# Reading a minibinder interface, swap by swap

The target is a lumazine-binding protein from Lutibacter, or possibly one domain of it: MKNLLFYVLIFMCFQMNSQNKNEAEKVKTCINSFFEGMHKADTLLINKVTDTTLILQTIFVNKNKETTLITSSKKNFLKAISNKNPNDIWFEKLMSFNIKIDTNMANVWAPYEFYLNGEFSHCGVNSFQLFKNNGNWEIIYIVDTRRKVCN

The starting binder has 68 residues: DEDAKKIDALIKAVVIEAKEQGVTNTKKYDASTRANVGKLSHEDAFAYLRFMLFMFGYGDDDIEEVMQ

This is the structural model for those sequences.
């Protein structure tokens, strides 16, 4: 009786750990798909992995040394992506994923480096908020920092 | 055309920043950028060029200064 209860508890812990890794991989896949869409100018893919209410923000220090916050709508972001110069190679390299999941909500902290045509452009951190809608993760908010000096 | 002048100034800024980021054939990059922008409405051209300059670290005030 006590040994059976012990094995049931171990089995349940194994199942929970396996499901958490599965959901974390799904969140990671959602974010990777978003950047694939950006790199390829694939607005259909971006639409698939983002909510209609998506807001994007960027925080950086401008050329006048002023801390700046820029806000973009999903519509304006997609318009800019759809007009990407096909001769430009955009590559955002995600250095790590720090993922936290609470049922149907996820938060991701992902340091990055951005490259234009094979050359370093800028770095920072992406902060993502995600929502699991009918079994599918989608991005509802992005804010990133941008700077030229990485550590 | 006032919009055309502003668009030209934004293209020049994008090409300068691309050169500083290591684009080696700036003449080809300029021509490609102008060909792509030339397919766009003025509204779409402004949106694309502002996005490119945001990638290079320009704020709204910097972009307004370029268009002056």
């Amino acid at each position: 009786m006590k040994n059976l209860l012990f094995y049931v508890l171990i089995f349940m812990c194994f199942q929970m750990n396996s499901q958490n890794k599965n959901e974390a991989e799904k969140v990671k896949t959602c974010i990777n798909s978003f950047f694939e869409g950006m790199h390829k100018a694939d607005t259909l893919l971006i639409n698939k992995v983002t909510d209609t209410t998506l807001i994007l923000q960027t925080i950086f220090v401008n050329k006048n040394k002023e801390t700046t916050l820029i806000t973009s709508s999903k519509k304006n972001f997609l318009k800019a992506i759809s007009n990407k110069n096909p001769n430009d190679i955009w590559f955002e390299k995600l250095m790590s994923f720090n993922i936290k999941i609470d049922t149907n909500m996820a938060n991701v902290w992902a340091p990055y480096e951005f490259y234009l045509n094979g050359e370093f452009s800028h770095c920072g951190v992406n902060s993502f908020q995600l929502f699991k809608n009918n079994g599918n993760w989608e991005i509802i908010y992005i804010v990133d920092t941008r700077r030229k000096v990485c550590n | 055309d006032e919009d055309a002048k502003k668009i030209d100034a934004l293209i020049k800024a994008v090409v300068i920043e691309a050169k500083e980021q290591g684009v080696t054939n700036t003449k080809k990059y300029d021509a490609s950028t102008r060909a792509n922008v030339g397919k766009l409405s003025h509204e779409d051209a402004f949106a694309y060029l502002r996005f490119m300059l945001f990638m290079f670290g320009y704020g709204d005030d910097d972009i307004e200064e370029v268009m002056q």

The binder's third helix lies against a hydrophobic patch that includes target Phe77, Trp90, Phe114 and Leu116. Its second helix meets the polar target loop around Asn85, and its first reaches target Lys63 and Ser121. All structures and outcomes here are computed predictions, not measurements. Each step modifies the best design so far, called the working design.

## 1. Gly57→Glu

Binder Gly57, in a loop, only grazes target Phe60. Is glutamate tolerated without loss of predicted affinity?

Result: Yes, and predicted affinity even improves greatly. Glu57 packs against target Phe60, Arg146, Arg147 and Lys148, probably filling empty space while complementing their positive charges. The swap is kept.

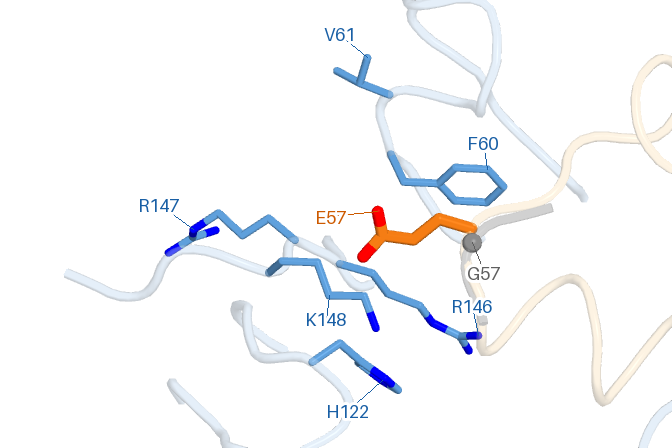
Gly57→Glu (old residue gray, new orange) near target Phe60, Arg146, Arg147 and Lys148 (blue). Throughout, dashed lines are the polar contacts of just the one model drawn; some don't hold up in repeat predictions, and the text doesn't count them.

## 2. Thr24→Lys

Binder loop residue Thr24 has no lasting target contact. How does lysine change binding?

Result: It erodes predicted binding. Lys24 finds no partner either, while binder Tyr29 loses target Asp88 and binder Met55 loses target Trp90. Local contacts do not explain these losses.

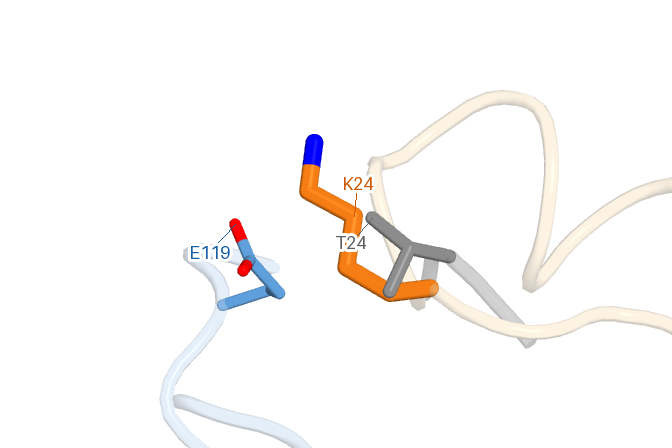
Thr24→Lys with target Glu119.

## 3. Phe54→Thr

In the binder's third helix, Phe54 rests on target Ile70 and makes a backbone hydrogen bond to target Arg146. In which direction does threonine push binding?

Result: Nowhere much; predicted binding stays about level. Thr54 preserves both contacts, suggesting that the ring is dispensable. The working design retains Phe54.

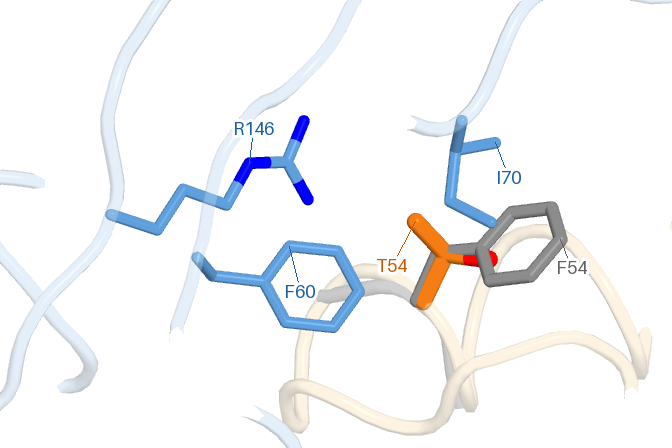
Phe54→Thr with target Phe60, Ile70 and Arg146.

## 4. Met52→Leu

Binder Met52, in the same helix, brushes target Asp88 and Trp90. With leucine, is binding increased, decreased or unchanged?

Result: Sharply decreased, in the prediction. Leu52 still grazes Trp90, but the binder shifts, losing its first helix's bonds to target Lys63 and Ser121. Flexible methionine may seat the helix better than branched leucine.

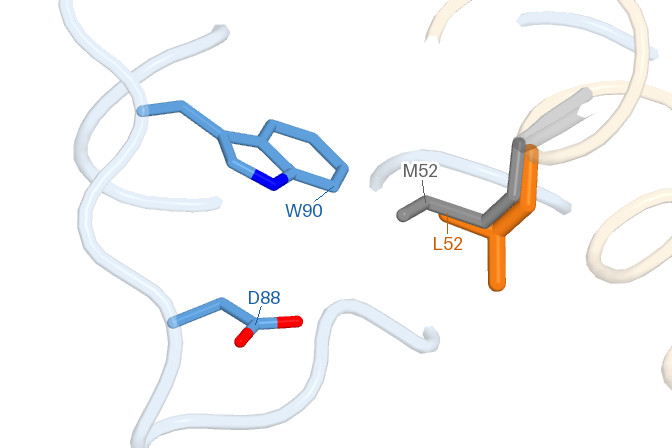
Met52→Leu with target Asp88 and Trp90.

## 5. Gln21→Asn, His42→Ser, Glu57→Gly

The binder's first-helix Gln21 hydrogen-bonds to target Ser121, its third-helix His42 has no steady partner, and its Glu57 occupies the basic patch. Are these swaps tolerated together?

Result: No, much predicted affinity is lost. Asn21 bonds to target Lys148 instead, Ser42 remains unengaged, and Gly57 gives up the patch. Undoing step 1 probably contributes, though the effects are not separated.

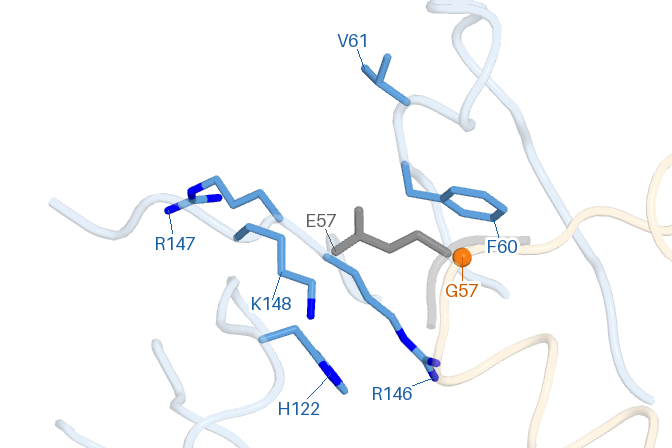
Glu57→Gly with target Phe60, Arg146, Arg147 and Lys148.

## 6. Ala47→Ile

Binder Ala47, in the third helix, makes no steady target contact. What does isoleucine do to binding?

Result: It boosts predicted binding. Ile47 reaches Asn76, Lys79 and Ala80 on the target helix, apparently covering surface that alanine is too short to bury. It joins the working design.

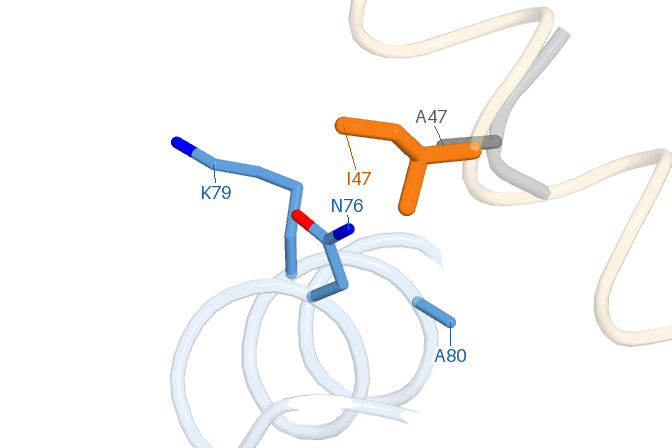
Ala47→Ile with target Asn76, Lys79 and Ala80.

## 7. Ile47→Glu

Binder Ile47 now leans on that target helix. Which way does glutamate push binding?

Result: Downward, as modelled. Glu47 touches only target Asn76 and forms no salt bridge with target Lys79. The spot seems to reward nonpolar packing over charge.

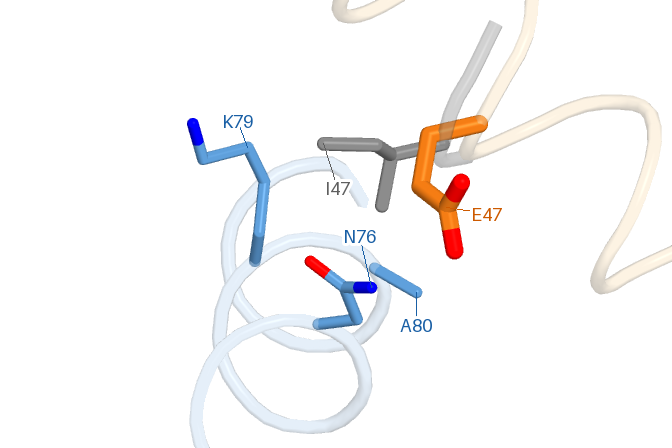
Ile47→Glu with target Asn76, Lys79 and Ala80.

## 8. Tyr29→Ser, Asn36→Asp, Asp44→Leu

The binder's second-helix Tyr29 and Asn36 hydrogen-bond to target Asp88 and Asn83, respectively, and its third-helix Asp44 pairs with target Lys79. Do the swaps leave binding increased, decreased or unchanged?

Result: Predicted binding is greatly decreased, and the binder cannot be placed reliably. Disturbing three polar links together may be responsible.

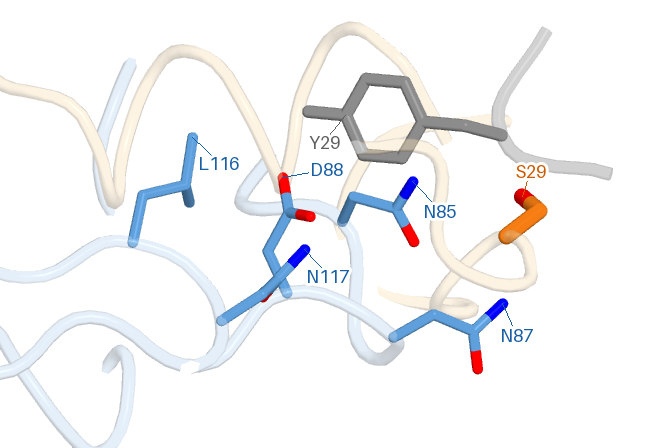
Tyr29→Ser, overlaid on the earlier pose, with target Asn85, Asn87 and Asp88.

## 9. Asn36→Leu

Binder Asn36 bonds to the backbone of target Asn83 and lies against target Asn85. Is leucine tolerated?

Result: No, predicted affinity falls. Leu36 keeps the packing, but its side chain cannot hydrogen-bond. A new bond from binder Thr33 to target Asn85 apparently fails to compensate.

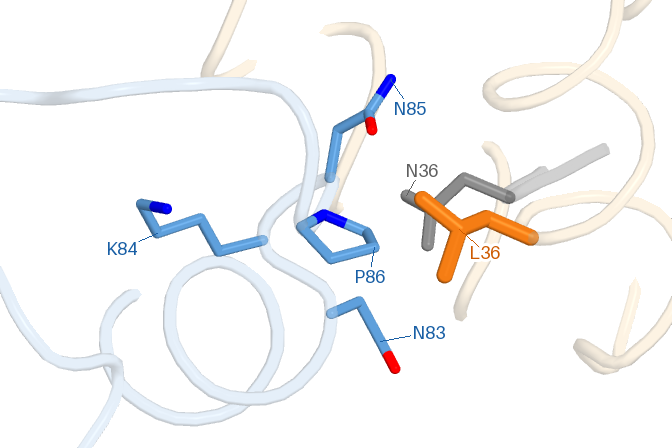
Asn36→Leu with target Asn83 and Asn85.

## 10. Tyr29→His, Tyr48→Arg, Phe51→Ser

Binder Tyr29 holds target Asp88. In the binder's third helix, Tyr48 meets target Asn83, and Phe51 nestles among target Phe77, Ala80, Ile81 and Trp90. How do the swaps change binding?

Result: They severely erode predicted binding, leaving no trustworthy pose. Losing the phenylalanine's hydrophobic packing is one plausible cause, but no swap is isolated.

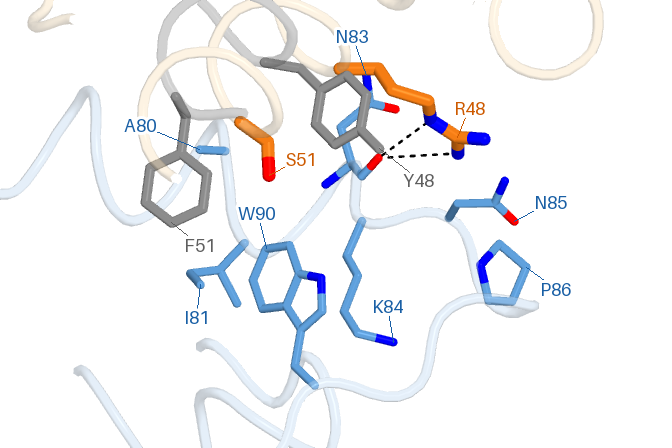
Tyr48→Arg and Phe51→Ser with target Ala80, Ile81, Asn83 and Trp90.

## 11. Asn36→Arg, Ile47→Ala, Asp60→Ser

Binder Asn36 engages target Asn83 and Asn85, and binder Ile47 covers the target helix. Asp60, in the binder's fourth helix, has no steady partner. Where do these swaps push binding?

Result: Far downward in the prediction, with the binder's placement uncertain. Reversing step 6 and disturbing the Asn36 hydrogen bond could both contribute.

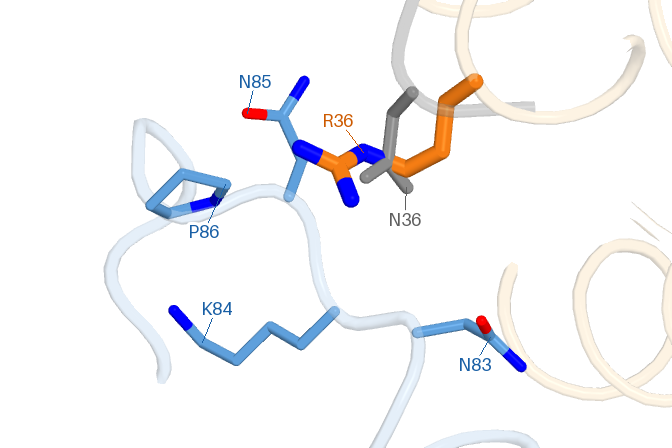
Asn36→Arg with target Asn83, Lys84, Asn85 and Pro86.

## 12. Phe56→Tyr

Binder Phe56 ends the third helix against target Leu116. With tyrosine, is binding increased, decreased or unchanged?

Result: Decreased, as computed. Tyr56 keeps that contact and adds a backbone hydrogen bond to target Lys63, while binder Asp44 loses packing with target Lys79. The contacts offer no clear explanation.

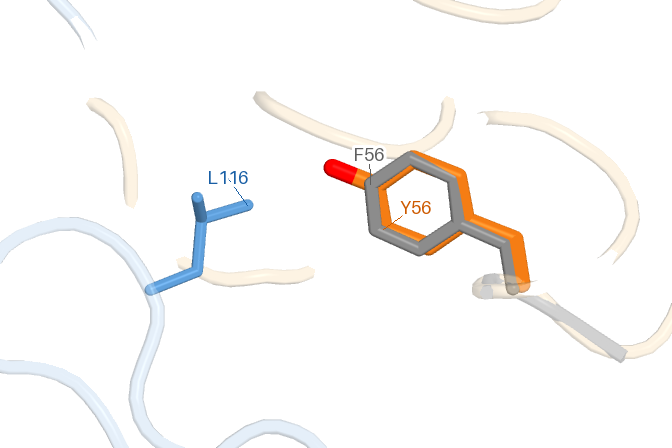
Phe56→Tyr with target Leu116.

## 13. Tyr48→Phe, Glu57→Thr, Asp62→Thr

Binder Tyr48 touches target Asn83, and binder Glu57 touches target Phe60 and Lys148. The binder's fourth-helix Asp62 skims target Asn62, Lys63 and Asn64. Is this combination tolerated?

Result: No, predicted affinity drops steeply and no dependable pose emerges. Removing a hydroxyl and two acids near target lysines may matter, but their shares are unknown.

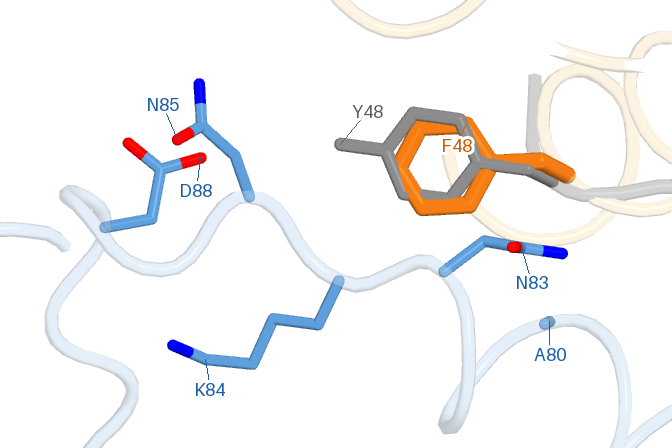
Tyr48→Phe with target Ala80, Asn83, Lys84 and Asn85.

## 14. Met52→Lys

Binder Met52 lightly touches target Asp88 and Trp90. How does lysine change binding?

Result: It strongly erodes predicted binding. Lys52 forms a salt bridge with Asp88, but the binder shifts and loses the same first-helix bonds as in step 4. Methionine again seems to support the overall fit.

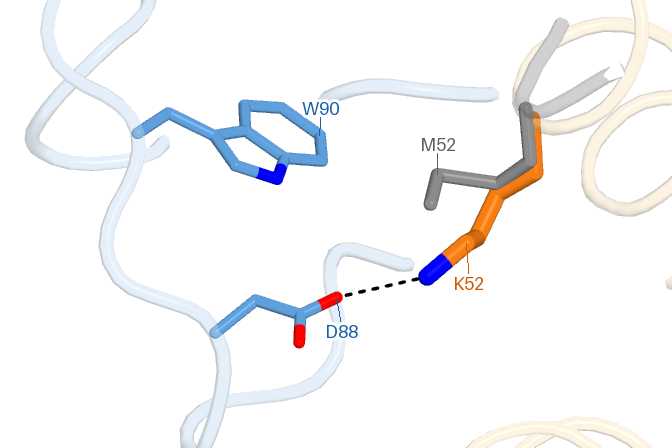
Met52→Lys with target Asp88 and Trp90.

## 15. Leu40→Phe, Phe56→Tyr, Gly59→Ile

In the binder's loops, Leu40 rests on target Asn83, and Gly59 grazes target Phe60 and Thr68. Binder Phe56 meets target Leu116. In which direction do the swaps push binding?

Result: Steeply downward, as modelled, with no reliable docking. Tyr56 is unfavorable alone, and bulkier loop residues may add crowding.

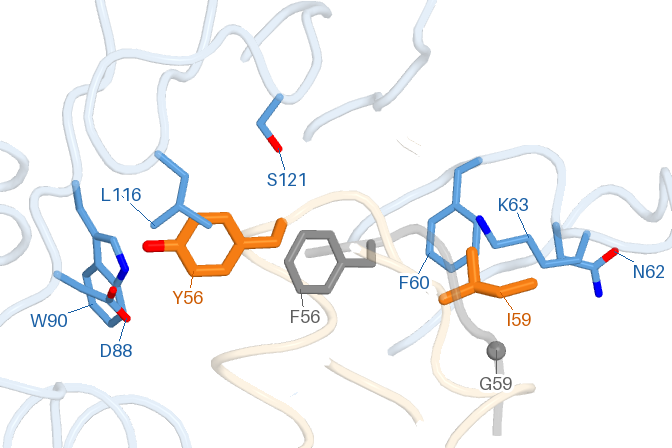
Phe56→Tyr and Gly59→Ile, overlaid on the earlier pose, with target Phe60, Lys63 and Leu116.

## 16. Gln21→Ile, Thr24→Lys, Phe54→Thr

Binder Gln21 bonds to target Ser121, binder Thr24 lacks a partner, and binder Phe54 contacts target Ile70 and Arg146. With all three replaced, is binding increased, decreased or unchanged?

Result: Predicted binding is increased, and all three swaps are kept. Ile21 packs against target Leu116, Glu119 and Ser121, and binder Val23 joins it on the first two, although binder Phe56 leaves Leu116. Lys24 stays unengaged, and Thr54 adds target Phe60. Since neither helps alone, nonpolar packing by Ile21 is a plausible explanation, though that swap is not tested separately.

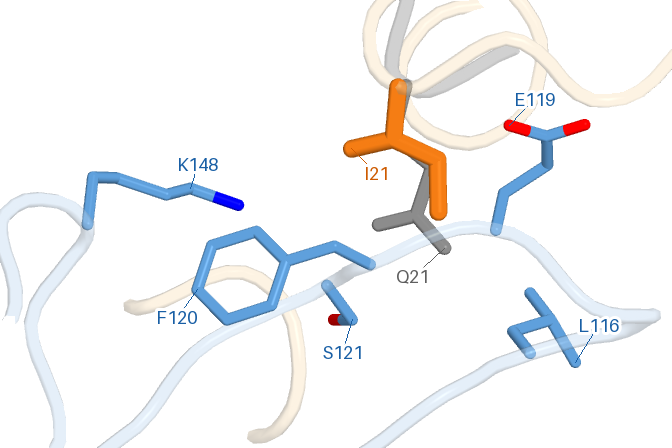
Gln21→Ile with target Leu116, Glu119 and Ser121.

## 17. Ile21→Asn, Met52→Leu, Asp62→Glu

Binder Ile21 covers the patch around target Leu116, binder Met52 rests on target Trp90, and binder Asp62 meets target Asn62 and Lys63. Are these swaps tolerated?

Result: No, predicted affinity declines. Asn21 trades its packing for a hydrogen bond to target Lys148, and Leu52 only brushes Trp90. Glu62 gains bonds to target Asn62 and Asn64 but approaches the like-charged target Glu66. Lost packing and repulsion may outweigh the new bonds.

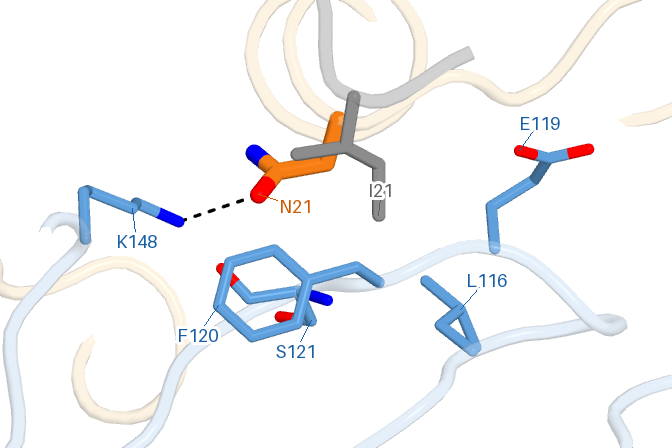
Ile21→Asn with target Leu116, Glu119, Ser121 and Lys148.

## 18. Asn36→Tyr

Binder Asn36 still engages target Asn83 and Asn85. What does tyrosine do to binding?

Result: It weakens predicted binding. Tyr36 spreads along target Asn83 through Pro86, bonding twice to the backbone, but binder Ser32, Ile47 and Phe51 each lose a contact. The ring may gain its hold at their expense.

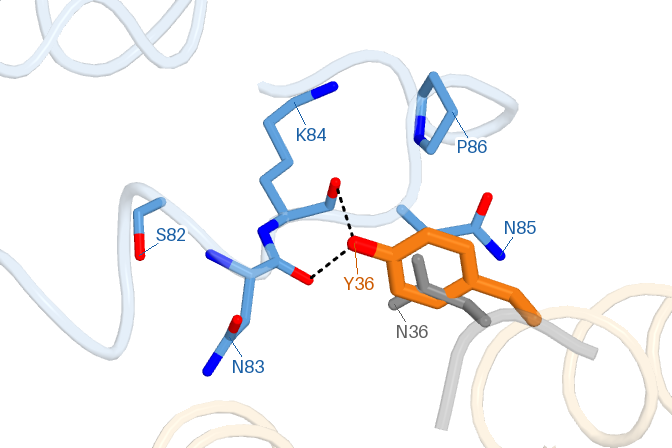
Asn36→Tyr with target Asn83, Lys84, Asn85 and Pro86.

## 19. Ile21→Trp

Binder Ile21 sits against target Leu116, Glu119 and Ser121. Which way does tryptophan push binding?

Result: Far downward, in the prediction. The pose shifts, Trp21 finds no steady contact, and binder Val23 loses its packing too. Tryptophan is probably too large here.

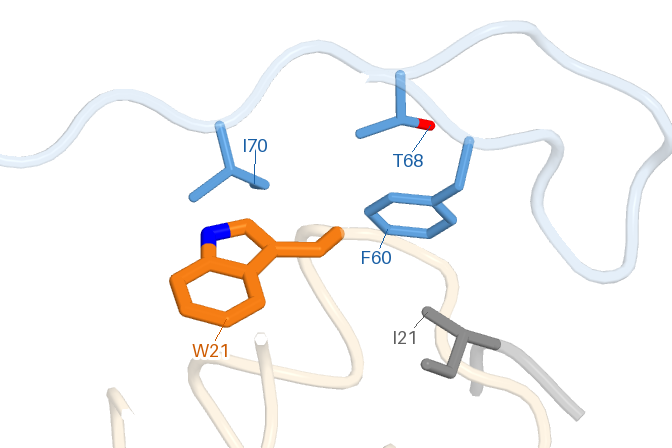
Ile21→Trp, with the old binder overlaid on the new pose, beside target Phe60, Thr68 and Ile70.

## What this target wants

The best design is that of step 16, with far better predicted binding than the start. It carries Gln21→Ile, Thr24→Lys, Ala47→Ile, Phe54→Thr and Gly57→Glu.

Its sequence is: DEDAKKIDALIKAVVIEAKEIGVKNTKKYDASTRANVGKLSHEDAFIYLRFMLTMFEYGDDDIEEVMQ

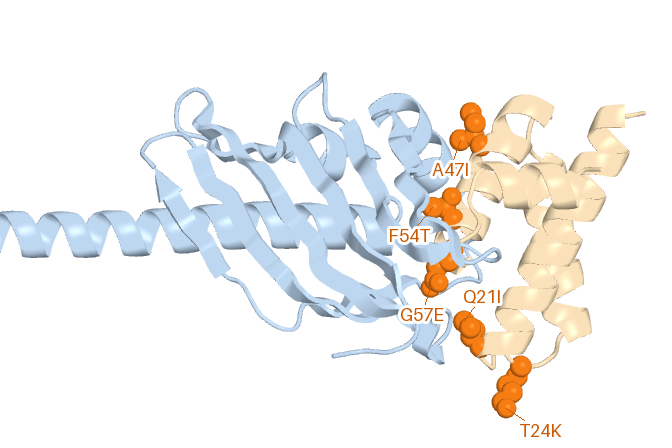
The final complex, with the target pale blue, the binder pale orange and side chains that differ from the start as orange spheres.

The predictions favor a hydrophobic face on the binder's third helix: Ile47 against the target helix, Phe51 among target Phe77, Ile81 and Trp90, Met52 beside that tryptophan, and Met55 on target Phe114. Binder position 54 accepts either phenylalanine or threonine.

Around this core, they favor glutamate at binder position 57 near target Arg146 and Lys148, and probably a medium-sized nonpolar residue at 21 beside target Leu116. Along the polar stretch from target Asn83 to Asp88, compact, hydrogen-bonding Asn36 suits the binder best, accompanied by its Tyr29 and Ser32.

They disfavor large rings at binder positions 21 and 36, glutamate at 47, leucine or lysine at 52, and tyrosine at 56. A new hydrogen bond or salt bridge is not expected to help if it unsettles the rest of the interface.